# Mutating a minibinder against SecB

The target is the protein-export chaperone SecB from Ferrovibrio.

Target sequence: MTDTANPPPGFNPENAPRFGLNAQYTKDLSFEHPMAPRTFGMNAAPQISVNVGTQAERVNDTMFEVTLRILCEAKHGEETAFVVDLHYAGLFTIANIPPEHIEPLLLVEAPRLLFPFARRIVADATRDGGMPPLMLDPIDFLQQYQRSKQLEAEQKQNQNLA

Starting binder sequence: EEYRVLTIDVDPESEDEENPLYMVIVRGYKYENGELELESVEVYYFVTKEQLKEIIRYYKRKAKGYILAVDLEGVDDEELKKEIEKILQ

All structures here are predicted, and every change in binding is a computational estimate rather than a measurement.

## 1. D11F and V43D

Binder Asp11 hydrogen-bonds to target Ser148, while Val43 pairs its backbone with target Thr54 and rests against Leu107. Predicted affinity falls far below that of the starting design, which remains the current lead. The mutant cannot be placed reliably on the target. A charge beside the nonpolar Leu107 is a plausible cause.

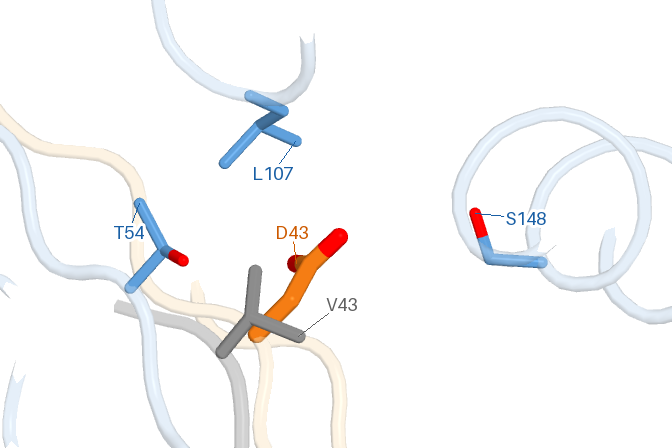
V43D with target Thr54, Leu107 and Ser148, showing the old side chain in gray, the new one in orange and target residues in blue. Each close-up shows one of several predicted models, with close polar atoms joined by dashes; the text goes by what most predictions agree on, which may be fewer bonds.

## 2. V10I and L38G

Binder Val10 has no consistent target contact, and the Leu38 backbone hydrogen-bonds to target Arg58. The mutant scores far below the current lead. No dependable binding arrangement emerges, perhaps because glycine loosens the binder's third strand, which pairs with the target.

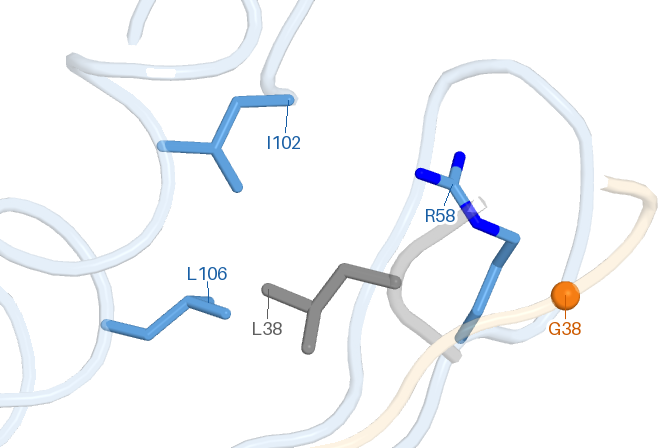
L38G overlaid on the starting design's pose, with target Arg58, Ile102 and Leu106.

## 3. V41P and V43Q

Binder Val41 and Val43 pair with the backbone of target Ala56 and Thr54, and together cover target Leu106 and Leu107. Replacing both is expected to reduce affinity greatly. The mutant's position on the target is uncertain. Proline lacks the amide hydrogen used in strand pairing and glutamine is a polar partner for leucine, so either could be responsible.

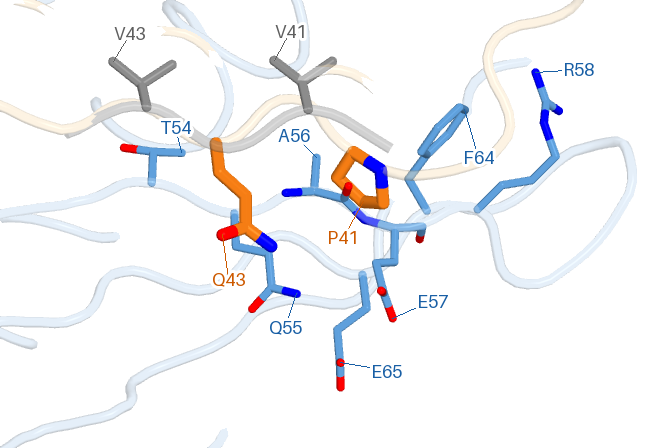
V41P and V43Q overlaid on the starting design's pose, with target Thr54 through Arg58 and Phe64.

## 4. D11F and F46W

Binder Asp11 bonds to target Ser148 but sits near the similarly charged Glu152. Phe46, on the third strand, only grazes target Asn51 and Gln144. Predicted affinity rises sharply, and this mutant becomes the current lead.

Phe11 lies against Ser148, Leu151 and Glu152 on a target helix, and Trp46 reaches target Ile139 and Gln144. Added packing and relief of charge repulsion probably help, though the two mutations' shares cannot be separated. The result also points to V43D as the problem in mutant 1.

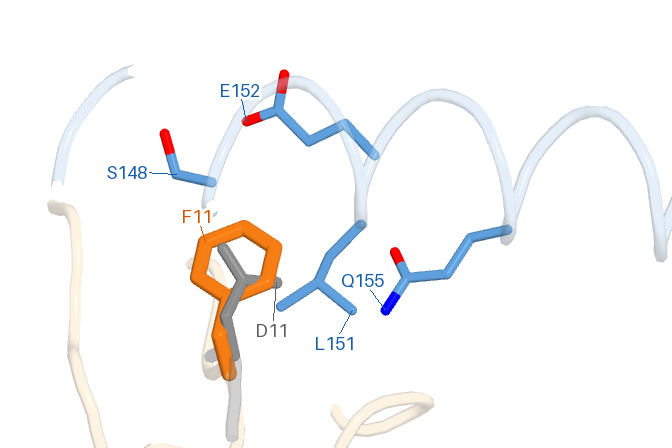
D11F with target Ser148, Leu151, Glu152 and Gln155.

## 5. D9N and Q51E

Asp9, on the binder's first strand, is another acid near target Glu152. Gln51, in the binder's first helix, hydrogen-bonds to target Asn51. The mutant scores above the current lead and replaces it. Asn9 lightly contacts target Glu152 and Gln155, and Glu51 keeps the hydrogen bond. Reduced repulsion is a reasonable explanation, although Q51E may also contribute.

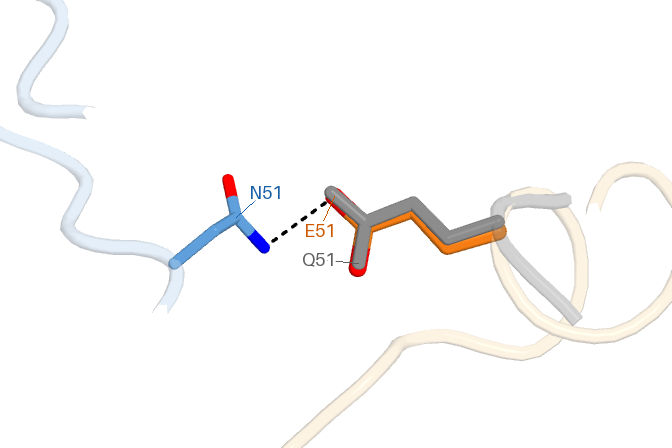
Binder mutation Q51E with target Asn51.

## 6. R27N and Y45M

Arg27, on the binder's second strand, forms salt bridges with target Glu103 and Glu152. Binder Tyr45 pairs with target Val52 and nestles among Val52, Gly53, Phe141 and Gln144. Predicted affinity falls steeply.

Asn27 makes only a hydrogen bond to Glu103. Met45 keeps the backbone pairing and touches target Val52 and Ile139, but leaves Phe141 and Gln144. Salt bridges to target Arg58 and Arg69 also disappear. Lost charge pairing and lost aromatic packing may both matter.

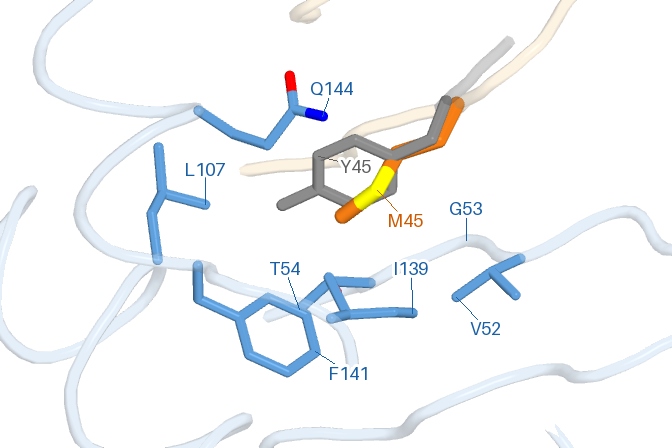
Y45M with target Val52, Gly53, Ile139, Phe141 and Gln144.

## 7. F11V and M23Y

Binder Phe11 spans target Ser148, Leu151 and Glu152, and Met23, on the second strand, also meets Ser148. These mutations are expected to reduce affinity substantially. Val11 reaches only Leu151, Tyr23 still contacts Ser148, and binder Trp46 loses target Ile139. Valine seems too small to cover this helix face, though the bulkier tyrosine could share the blame.

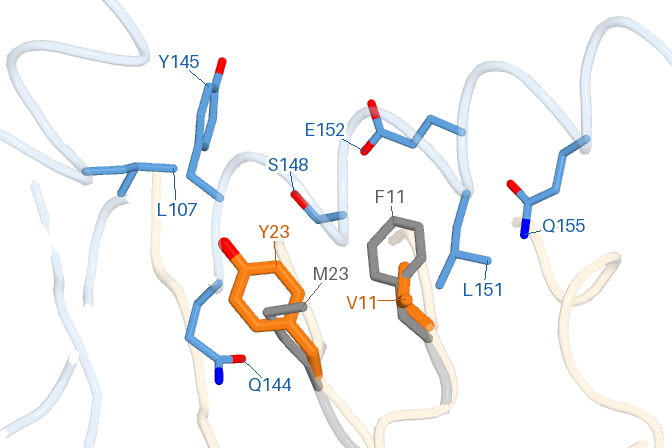
F11V and M23Y with target Tyr145, Ser148, Leu151 and Glu152.

## 8. E39I and Y45E

Binder Glu39 holds target Arg58 through both backbone pairing and a salt bridge, while Tyr45 fills the space by target Val52 and Phe141. The mutant scores far below the current lead.

Ile39 stays paired with Arg58 but trades the salt bridge for packing. Glu45 hydrogen-bonds to target Asn51 and Gln144, giving up the ring's contacts and the pairing with Val52. A carboxylate probably suits this largely nonpolar site poorly.

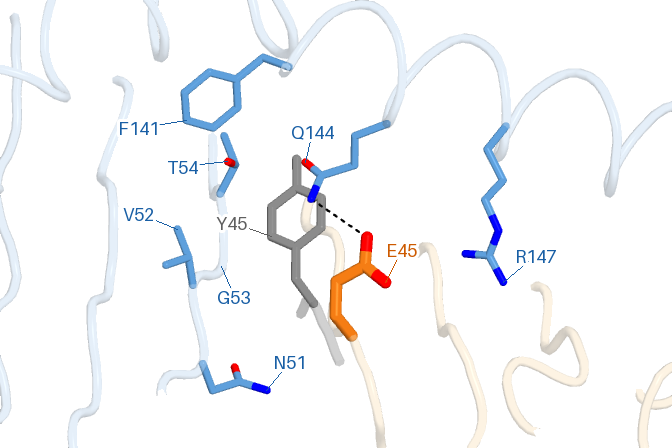
Y45E with target Asn51, Val52, Phe141 and Gln144.

## 9. E39V and D71N

Binder Glu39 bridges to target Arg58, whereas Asp71, on the fourth strand, only brushes target Gln155 and Gln159. Predicted affinity falls. Val39 keeps the backbone bond and leans on Arg58, and Asn71 remains peripheral. The missing salt bridge is the likelier cause.

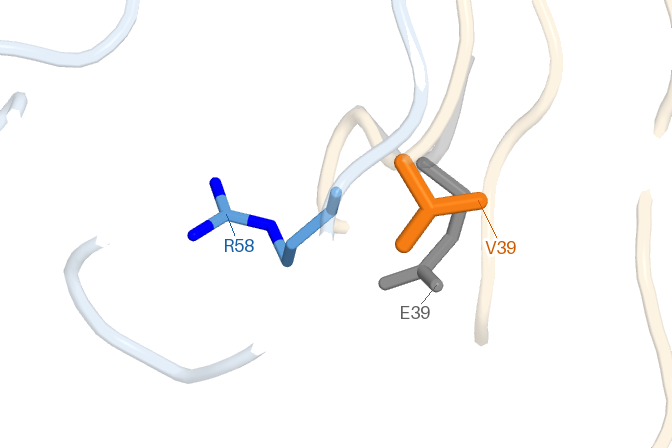
E39V with target Arg58.

## 10. Y44W and W46L

Binder Tyr44 rests on target Arg69, and Trp46 on target Ile139. The pair of mutations is expected to reduce affinity. Trp44 adds contacts with target Asn51, Val52 and Gly53, but Leu46 misses Ile139, and binder Phe11 slips off target Ser148. The new packing apparently fails to repay what is lost.

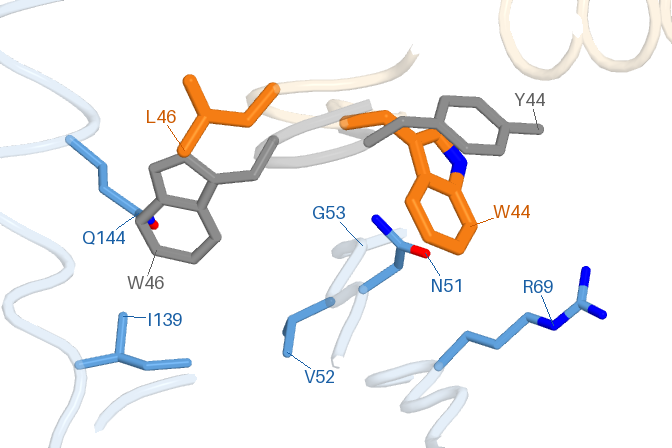
Y44W and W46L with target Asn51, Val52, Gly53, Arg69 and Ile139.

## 11. I25G and E42R

Ile25, on the binder's second strand, skims target Ser148. Binder Glu42 lies against target Gln55 and forms a salt bridge with Arg69. The mutant scores below the current lead.

Gly25 makes no lasting contact, and Arg42 hydrogen-bonds to Gln55 but brings a positive charge near Arg69. Binder Glu13 gains a salt bridge to target Arg147, while Glu39 loses its own. Repulsion and a strand loosened by glycine could each outweigh the gains.

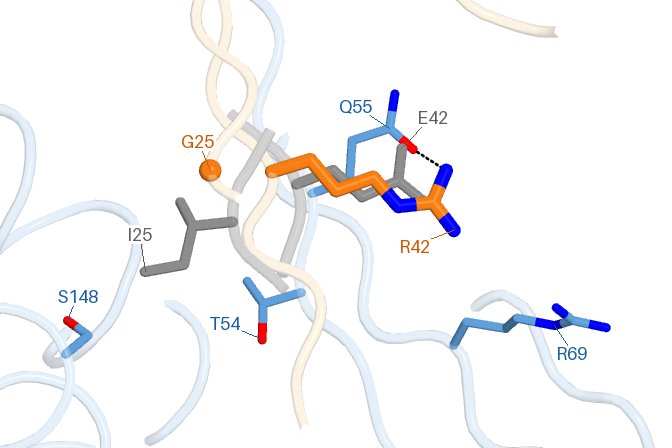
E42R and I25G with target Gln55, Arg69 and Ser148.

## 12. E39K and E42N

Binder Glu39 and Glu42 form salt bridges with target Arg58 and Arg69, respectively. With both replaced, predicted affinity falls. Lys39 retains the backbone pairing and Asn42 still touches target Gln55, but neither bridge survives. The arginines probably favor acidic neighbors.

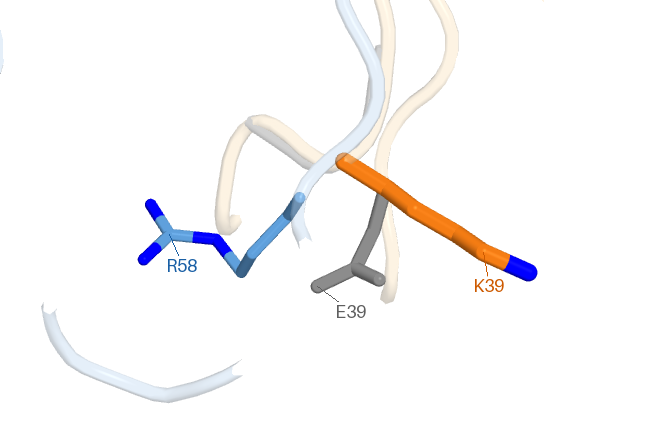
E39K with target Arg58.

## 13. E13Y and W46I

Glu13, in a binder loop, makes marginal contact with target Gln144 and Arg147, and Trp46 sits against target Ile139. A large drop in affinity is predicted. Tyr13 stays marginal, while Ile46 merely grazes target Val50 and Asn51. As in mutant 10, a smaller residue at binder position 46 loses Ile139, suggesting that tryptophan's reach matters.

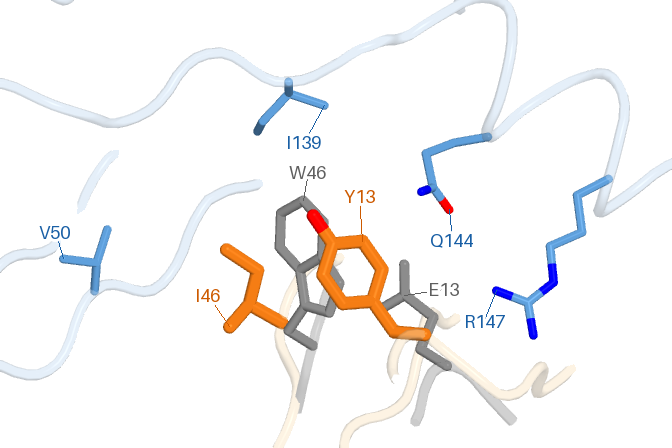
W46I and E13Y with target Val50, Ile139, Gln144 and Arg147.

## 14. E39I and E51N

Binder Glu39 pairs with target Arg58, and binder Glu51 hydrogen-bonds to target Asn51. This mutant scores far below the current lead. Ile39 keeps the backbone bond without the salt bridge, the shorter binder Asn51 hardly reaches its partner, and Glu42 loses its bridge to target Arg69. These polar losses likely add up.

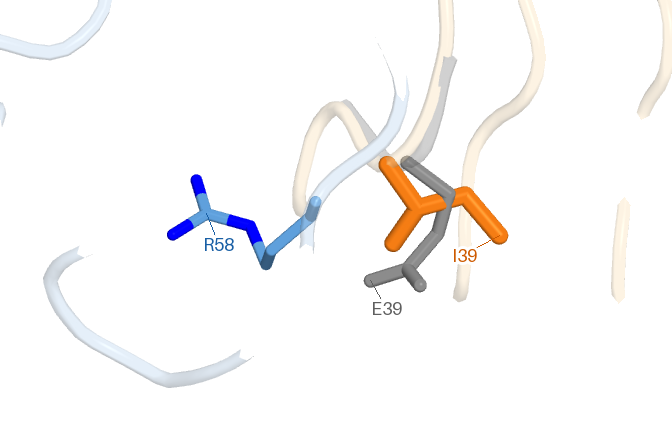
E39I with target Arg58.

## 15. E37M and E42D

Binder Glu37 forms a salt bridge with target Arg58 but lies near target Asp61. Binder Glu42 contacts target Gln55 and bridges to Arg69. The mutations are expected to enhance affinity, and the mutant becomes the current lead.

Met37 still lies against Arg58 and Asp42 against Gln55, but both salt bridges are gone. Relief of repulsion from Asp61 may help, though the contacts do not fully explain the gain.

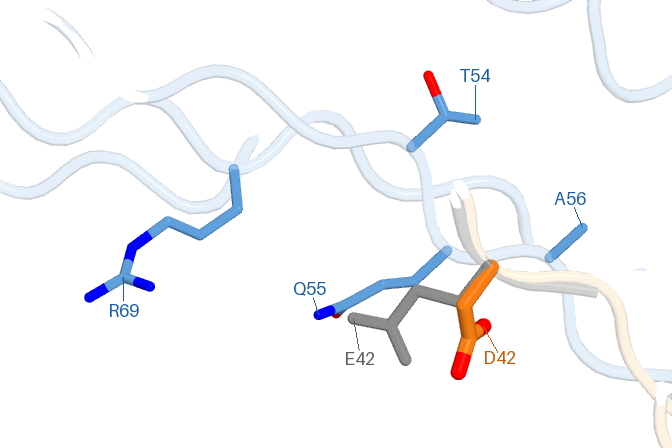
E42D with target Thr54, Gln55, Ala56 and Arg69.

## What SecB wants from a binder

The best design overall is mutant 15, which carries D9N, D11F, E37M, E42D, F46W and Q51E. Its predicted affinity is far above the starting design's, and its interface is modelled with confidence.

Final sequence: EEYRVLTINVFPESEDEENPLYMVIVRGYKYENGELMLESVDVYYWVTKEELKEIIRYYKRKAKGYILAVDLEGVDDEELKKEIEKILQ

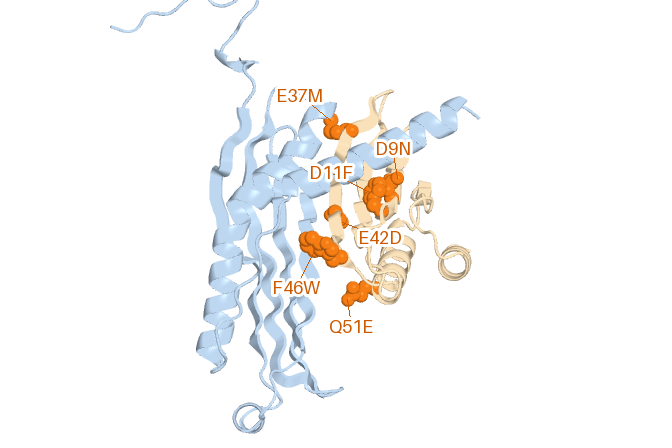
The final complex, with the target pale blue, the binder pale orange and side chains that differ from the start as orange spheres.

The predictions favor a binder strand whose positions 39, 41, 43 and 45 pair with the backbone of target Arg58, Ala56, Thr54 and Val52. Because the mutations come in pairs, individual side-chain preferences are inferred. They point to an acid at 39 for target Arg58, nonpolar strand-forming residues at 41 and 43 over target Leu106 and Leu107, an aromatic ring at 45 against target Phe141, and tryptophan at 46 reaching target Ile139.

Elsewhere on the binder, the predictions favor phenylalanine at 11 and a neutral residue at 9 near target Glu152, arginine at 27 for target Glu103 and Glu152, and a side chain at 51 long enough to hydrogen-bond to target Asn51. Methionine at 37 with aspartate at 42 also scores well, so not every salt bridge is needed.

They disfavor glycine or proline in the binder's strands, polar replacements at 43, an acid at 45, smaller residues at 11 and 46, and positive charges facing target Arg58 or Arg69.